The target is an SH3 domain-containing protein from Streptomycetaceae: MRKIATAAAAGLLSLGAVGAGAGVASAGSWGGYDTRDGGVALRTCANTSCTLQGRGYSDQSAWIYCFVTGQNINGNTGWSYKDHYLANGSYWATNYSANSYMWAYNTTYHC

The starting binder is a nanobody, numbered sequentially along its chain: QVQLVESGGGLVQPGRSLRLSCAASGYTLSGKIMAWYRQAPGKQRELVASILNEDKIYYADSVKGRFTISRDNGKNTVYLQMNSLKPEDTAVYYCNVFNSNYWGQGTQVTVSS

Modelled complex:
Amino acid sequence: MRKIATAAAAGLLSLGAVGAGAGVASAGSWGGYDTRDGGVALRTCANTSCTLQGRGYSDQSAWIYCFVTGQNINGNTGWSYKDHYLANGSYWATNYSANSYMWAYNTTYHC
Amino acid sequence: QVQLVESGGGLVQPGRSLRLSCAASGYTLSGKIMAWYRQAPGKQRELVASILNEDKIYYADSVKGRFTISRDNGKNTVYLQMNSLKPEDTAVYYCNVFNSNYWGQGTQVTVSS
């Protein structure tokens, strides 16, 4: 697994032949939280001024739909739009978190 | 006590298929994110596929279109159907409750002429 990079890695290169229905960029990816100080903020939009809904922890997971450009956090303007899951696997909410504090198995496309 | 037991591995020729199973006891798989990982000798363990439900399934790029993860909640079991196997798919395959310390012991898959 890999910490999400500073630049949103949009699929600039063609990923195989378009139109065959295979090998196109994923609609989403599993990821999680790289917590250091008591949880990653779960917000209603991609800015620290947006409502804080809760916090995500390292034993919890996210299904990341796509990345958006938002407030620059530690040199990274990327934010994840994702479903947040509790440690027991229960869906909690759909929200945004700064990519500086997340990891994902693959980068996904920009929404 | 939680146990995950993988089965279905073996030695096969390239282009053939295998179906792996992961049966859980002491842990209910329904509603949980389940994953298949693999580890080849001398390499880091890598995520192959994971599933919550039909709408949230992930595949590593190296296996998309060839492997299919599925689950049967009634049998408390997760499956990995592996088609068009290649020598580079040779590895020990592990079942895991995603983002947890619950791992099976693994099943060997060897793809060679």

Structures and effects on binding are computed estimates, not measurements.

## Design 1

With the starting nanobody as the reference, what follows from glutamine in place of Leu52 (CDR2) and aspartate in place of Asn99 (CDR3)?

Result: A predicted loss, with no reliable placement on the target. Leu52 lies against target Trp30 and Tyr85, which may disfavor a long polar replacement. Asn99 hydrogen-bonds to target Ser61 and the backbone of Ser58 and Gln60, and aspartate lacks its amide donor.

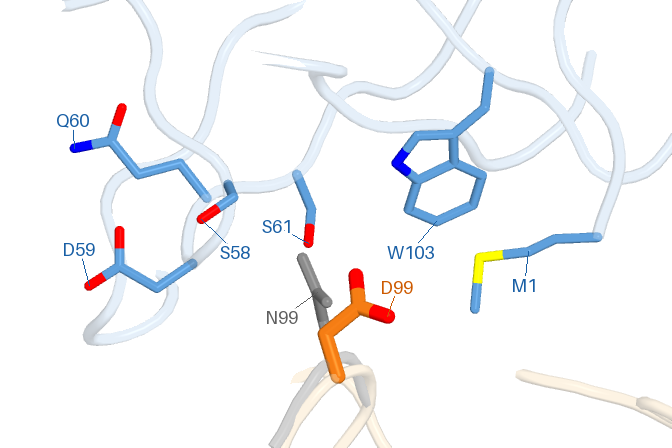
Aspartate in place of Asn99, laid onto the reference pose near target Ser58, Gln60 and Ser61 (old side chain gray, new orange, target blue). Dashes in these pictures mark polar contacts in a single prediction; the text goes by what most predictions agree on, which may be fewer bonds.

## Design 2

How does CDR2 take tyrosine in place of Lys56 and proline in place of Ile57?

Result: The prediction is a loss, and the pose is uncertain. Tyrosine cannot reproduce Lys56's salt bridge to target Asp83. Ile57 only grazes target Trp63, but proline could constrain the backbone.

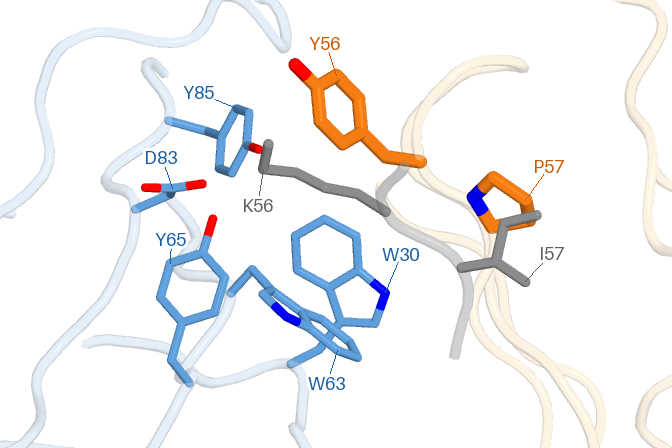
Tyrosine and proline in place of Lys56 and Ile57, near target Trp63, Asp83 and Tyr85.

## Design 3

What about aspartate in place of Ile33 (CDR1) and tryptophan in place of Phe98 (CDR3)?

Result: A predicted loss, without a dependable pose. Both original residues rest on target Trp30, and Phe98 also meets target Ser61 and Tyr105. Charge or extra bulk could disturb this largely nonpolar contact.

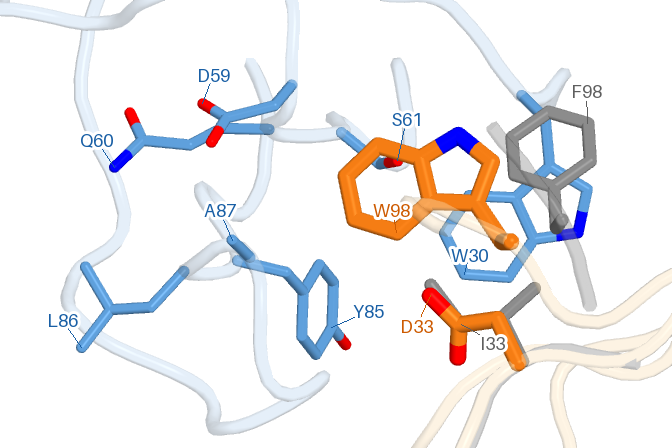
Aspartate and tryptophan in place of Ile33 and Phe98, laid onto the reference pose near target Trp30 and Ser61.

## Design 4

What comes of aspartate in place of Tyr58 (CDR2) and tyrosine in place of Phe98?

Result: Binding shows a predicted loss, and docking is unresolved. Tyr58 contacts target Trp30 and Tyr105 and hydrogen-bonds to target Asn106. Aspartate offers far less surface, while Tyr98 brings a hydroxyl that may lack a partner.

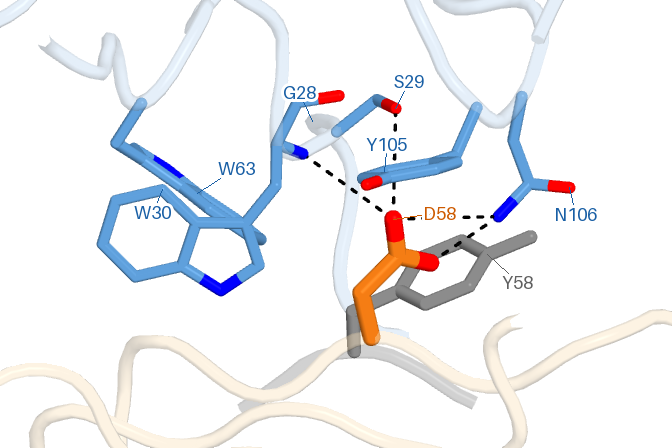
Aspartate in place of Tyr58, near target Trp30, Tyr105 and Asn106.

## Design 5

How do tyrosine in place of Leu52 and histidine in place of Phe98 fare?

Result: They give a predicted loss and no trustworthy complex. Both positions border target Trp30, which may suit neither a larger ring at 52 nor a more polar one at 98.

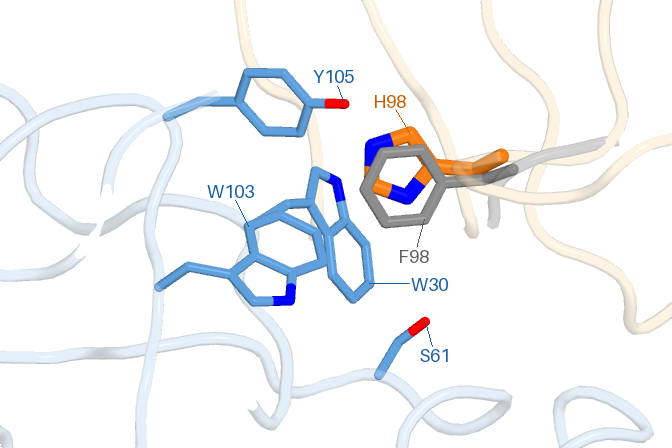
Histidine in place of Phe98, laid onto the reference pose near target Trp30 and Tyr105.

## Design 6

What if tyrosine in place of Leu52 comes with alanine in place of Ile57?

Result: A loss is predicted, with the binder's position unclear. Since Ile57 makes little contact, crowding by Tyr52 at target Trp30 and Tyr85 is plausible, though unproven.

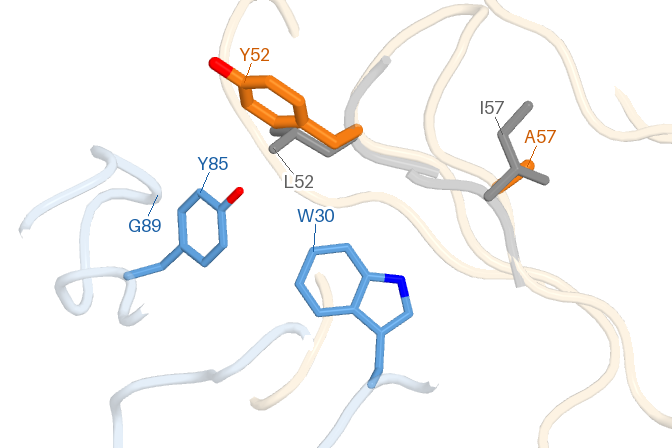
Tyrosine and alanine in place of Leu52 and Ile57, laid onto the reference pose near target Trp30 and Tyr85.

## Design 7

What is the effect of phenylalanine in place of Ser50 (CDR2) and tryptophan in place of Asn99?

Result: A predicted loss, lacking a credible pose. Ser50 hydrogen-bonds to target Trp30, and Asn99 to the target's Ser58 to Ser61 stretch. Bulky rings are unlikely to preserve these bonds.

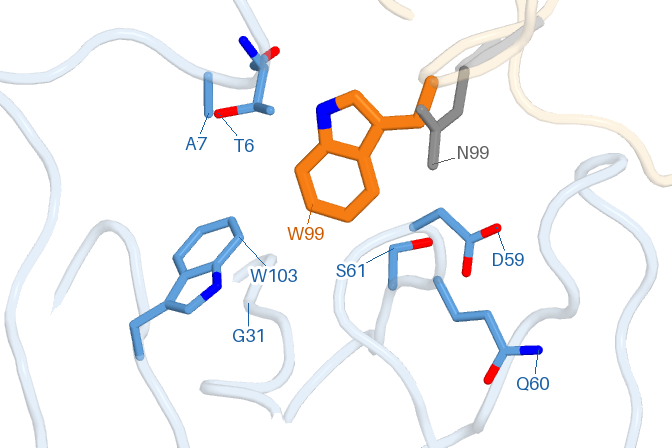
Tryptophan in place of Asn99, near target Asp59, Gln60 and Ser61.

## Design 8

Where do methionine in place of Ile33 and tryptophan in place of Lys56 lead?

Result: To a predicted loss and an unsettled pose. Methionine trades a branched side chain for a flexible one beside target Trp30. Tryptophan might cover target Trp63 and Tyr85, as Lys56 does, but cannot salt-bridge to target Asp83.

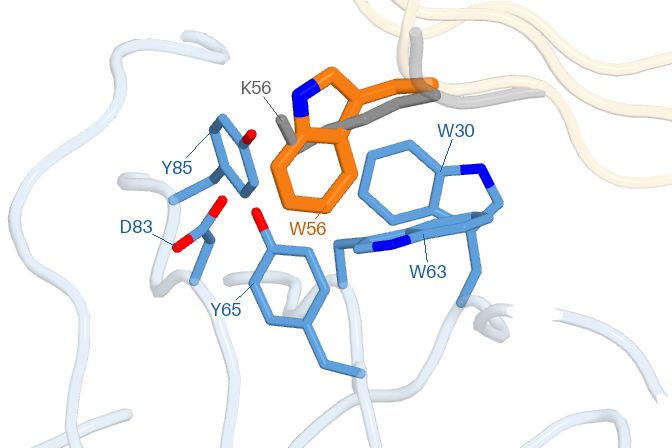
Tryptophan in place of Lys56, laid onto the reference pose near target Trp63, Asp83 and Tyr85.

## Design 9

How does CDR1 respond to arginine in place of Lys32 and glutamate in place of Ile33?

Result: The pair brings a predicted loss, with no convincing placement. Arginine keeps the charge of Lys32, which touches target Asn88. Glutamate is the more drastic change, putting an acid where isoleucine meets target Trp30.

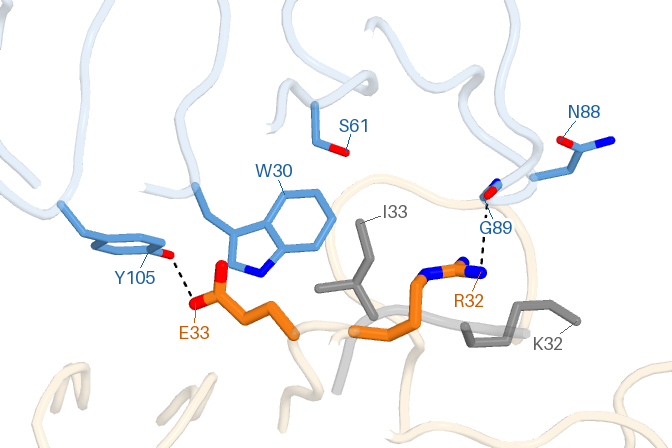
Arginine and glutamate in place of Lys32 and Ile33, near target Trp30 and Asn88.

## Design 10

What follows from threonine in place of Leu52 and isoleucine in place of Phe98?

Result: A large predicted gain, making this the reference. Thr52 still contacts target Trp30 and Tyr85, while Ile98 keeps target Trp30 and Tyr105 but leaves Ser61.

The pose shifts. Binder Gly31 forms a backbone hydrogen bond with target Gly89, which binder Ile33 now touches. Binder Lys32 leaves target Asn88, binder Leu47 leaves target Tyr105, and binder Tyr37 rests against Tyr105 instead of hydrogen-bonding to it. Smaller, branched side chains may let the binder seat better, though neither mutation can be credited alone.

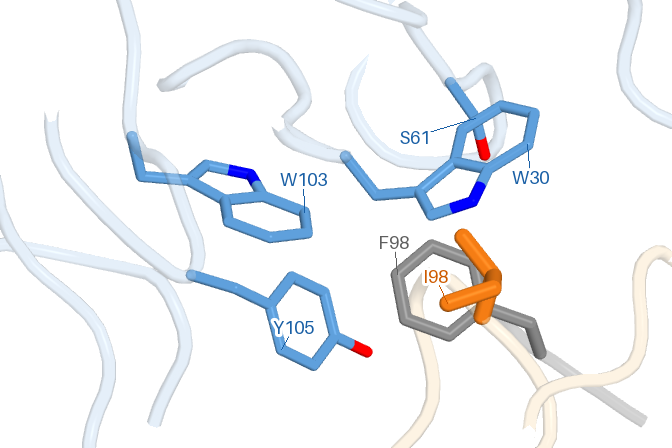
Isoleucine in place of Phe98, near target Trp30, Ser61 and Tyr105.

## Design 11

What about aspartate in place of Gly31 (CDR1) and serine in place of Glu54 (CDR2)?

Result: A gain is predicted, and both mutations join the reference. Asp31 touches target Asn88, giving up glycine's bond to target Gly89, whose backbone now pairs with binder Asn53. Ser54 drops glutamate's contact with target Ser90 but keeps the hydrogen bond to the target Tyr91 backbone.

Binder Lys56 gains packing against target Asp83 and Tyr91, while binder Asn99 loses a backbone bond to target Tyr105. CDR2 may fit this target loop more snugly.

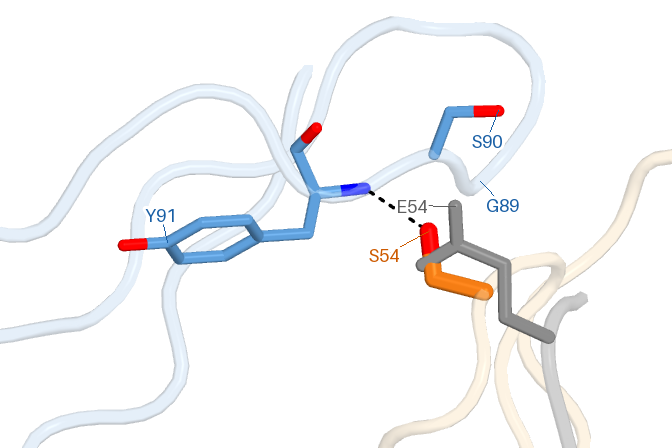
Serine in place of Glu54, near target Gly89, Ser90 and Tyr91.

## Design 12

How do phenylalanine in place of Tyr58 and serine in place of Asn101 (CDR3) fare?

Result: A predicted loss. In the reference, Tyr58 lies against target Trp30, Trp63 and Tyr85 and hydrogen-bonds to target Asp83 and Tyr85. Phenylalanine retains only Trp30 and Trp63, and binder Lys56 loses its new packing, though binder Asn53 gains a bond to target Ser90. Ser101 sheds only a faint contact with target Arg2, so the missing hydroxyl is the likelier cause.

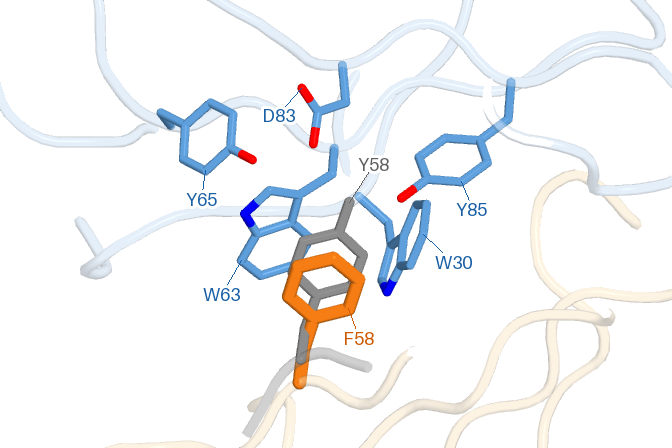
Phenylalanine in place of Tyr58, near target Trp30, Trp63, Asp83 and Tyr85.

## Design 13

What comes of leucine in place of Ile33 and proline in place of Ser50?

Result: The predicted loss is large, and no reliable pose emerges. Ile33 fits against target Trp30, Tyr85 and Gly89, where leucine's different branching may matter. Proline removes the hydroxyl with which Ser50 can bond to Trp30, and may distort the backbone.

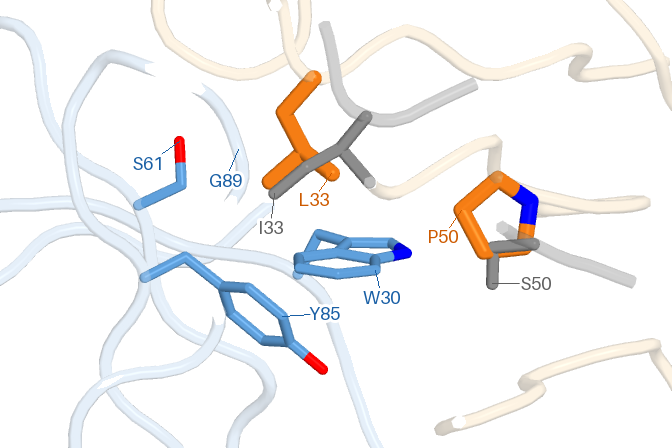
Leucine and proline in place of Ile33 and Ser50, near target Trp30, Tyr85 and Gly89.

## Design 14

How does CDR3 take phenylalanine in place of Ser100 and tryptophan in place of Tyr102?

Result: With a predicted loss. Neither position consistently touches the target, before or after, and binder Asn101 picks up target Leu12. The contacts do not explain this outcome.

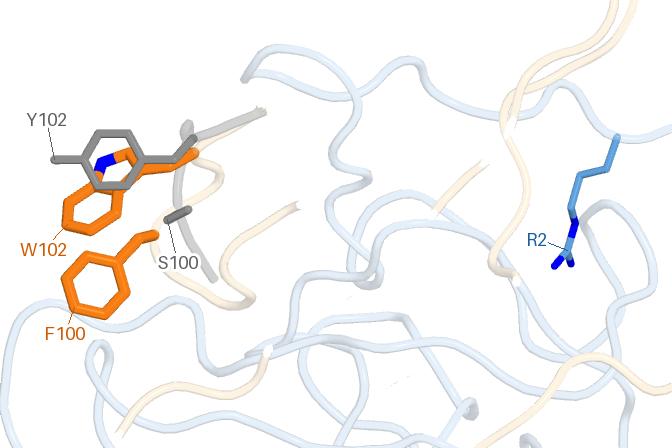
Phenylalanine and tryptophan in place of Ser100 and Tyr102, with target Arg2.

## Design 15

What happens with glutamine in place of both Val97 and Asn99 in CDR3?

Result: The outcome is a predicted loss. Position 97 still just brushes target Tyr105. Gln99 keeps the bonds to the target Ser58 and Gln60 backbone but trades contact with target Trp103 for Asp59 and Gln60, and binder Asn53 adds a backbone bond to target Ser90. The longer amide may fit less well, or replacing valine may unsettle the loop.

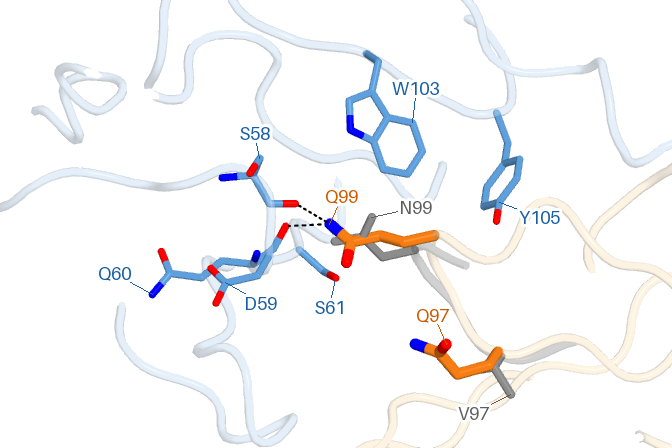
Glutamines in place of Val97 and Asn99, near target Ser58, Gln60, Trp103 and Tyr105.

## Design 16

What is the effect of aspartate in place of both Tyr58 and Asn101?

Result: A large predicted loss. Asp58 touches only target Trp63, and Asp101 has no lasting contact. Binder Asn53 and Ser54 lose their bonds to target Gly89 and Tyr91, and binder Lys56 its packing against target Asp83, although binder Asn99 regains its bond to target Tyr105. Removing the ring and adding an acid near Asp83 plausibly loosens CDR2.

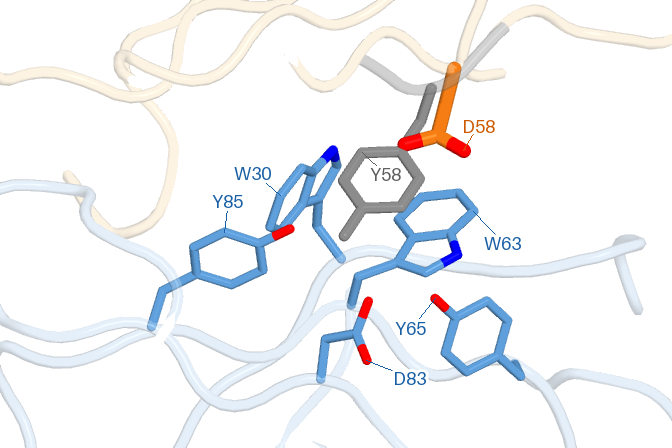
Aspartate in place of Tyr58, near target Trp30, Trp63, Asp83 and Tyr85.

## Design 17

Where do aspartate in place of Ser54 and phenylalanine in place of Ile98 lead?

Result: To a large predicted loss. Asp54 keeps the bond to the target Tyr91 backbone, and the restored Phe98 adds target Gly31, Ser61 and Trp103 to its contacts. Yet binder Asn96 loses a hydrogen bond to target Tyr105, and binder Lys56 its packing against target Asp83 and Tyr91. The ring may displace its neighbors, or the new charge may disturb CDR2.

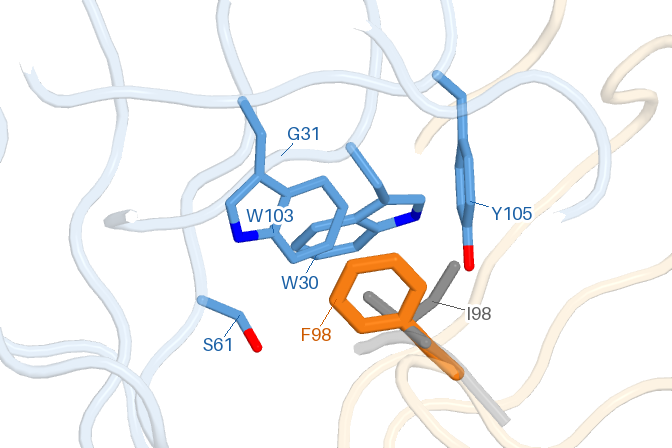
Phenylalanine in place of Ile98, near target Trp30, Ser61, Trp103 and Tyr105.

## Design 18

What about histidine in place of Tyr58 with aspartate in place of Asn101?

Result: A loss is predicted. His58 retains target Trp30 and Trp63 but not tyrosine's bonds to target Asp83 and Tyr85. Binder Lys56 also loses Asp83, salt bridge included. A new salt bridge from Asp101 to target Arg2 apparently does not compensate.

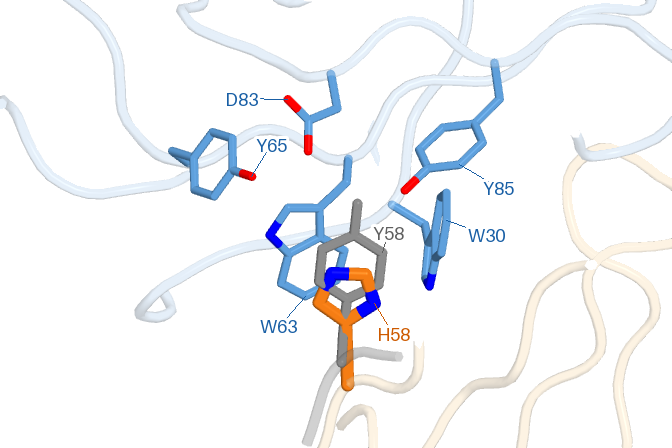
Histidine in place of Tyr58, near target Trp30, Trp63, Asp83 and Tyr85.

## Design 19

What follows from alanine in place of Thr52 and leucine in place of Asn101?

Result: A large predicted loss, with the pose left uncertain. Alanine may be too small to fill threonine's space against target Trp30 and Tyr85. Asn101 only skims target Arg2, but an effect of leucine cannot be excluded.

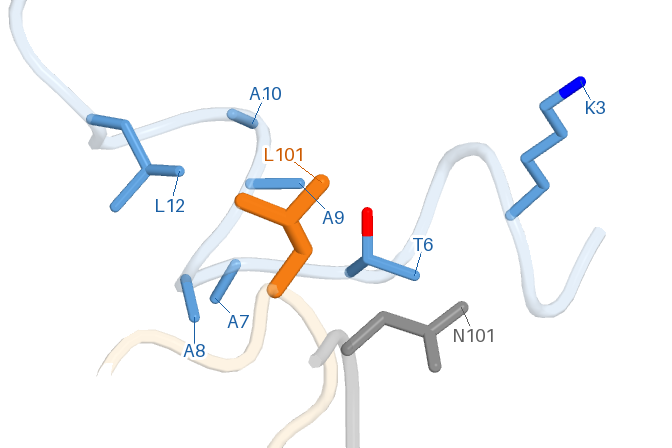
Leucine in place of Asn101, laid onto the reference pose near target Lys3, Ala7 and Leu12.

## What the predictions favor

Design 11 is the best overall, carrying Asp31, Thr52, Ser54 and Ile98. It has a confidently modelled interface and a large predicted gain over the start.

Its sequence is: QVQLVESGGGLVQPGRSLRLSCAASGYTLSDKIMAWYRQAPGKQRELVASITNSDKIYYADSVKGRFTISRDNGKNTVYLQMNSLKPEDTAVYYCNVINSNYWGQGTQVTVSS

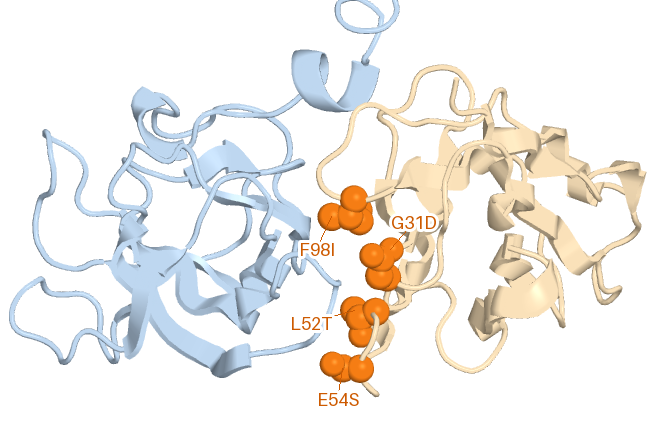
The final complex, with the target pale blue, the binder pale orange and side chains that differ from the start as orange spheres.

Mutations come in pairs throughout, so preferences at single positions are inferences. The predictions favor compact side chains around target Trp30: branched Ile33, Thr52 and Ile98, with Ser50 supplying a hydrogen bond. Binder Tyr37, Asn96 and Ile98 engage target Tyr105.

At target Asp83 and Tyr85, they favor binder Tyr58 for both ring and hydroxyl, with Lys56 providing positive charge. Small polar binder residues suit the target's exposed backbone: Asn53 and Ser54 along Asn88 to Tyr91, and Asn99 at Ser58 and Gln60.

Changes to avoid, since they accompany predicted losses, include aromatic rings at binder positions 50, 52, 56, 98 and 99, acids at 33, alanine at 52 and replacement of Tyr58. Extra contacts seem to offer little when they cost these interactions.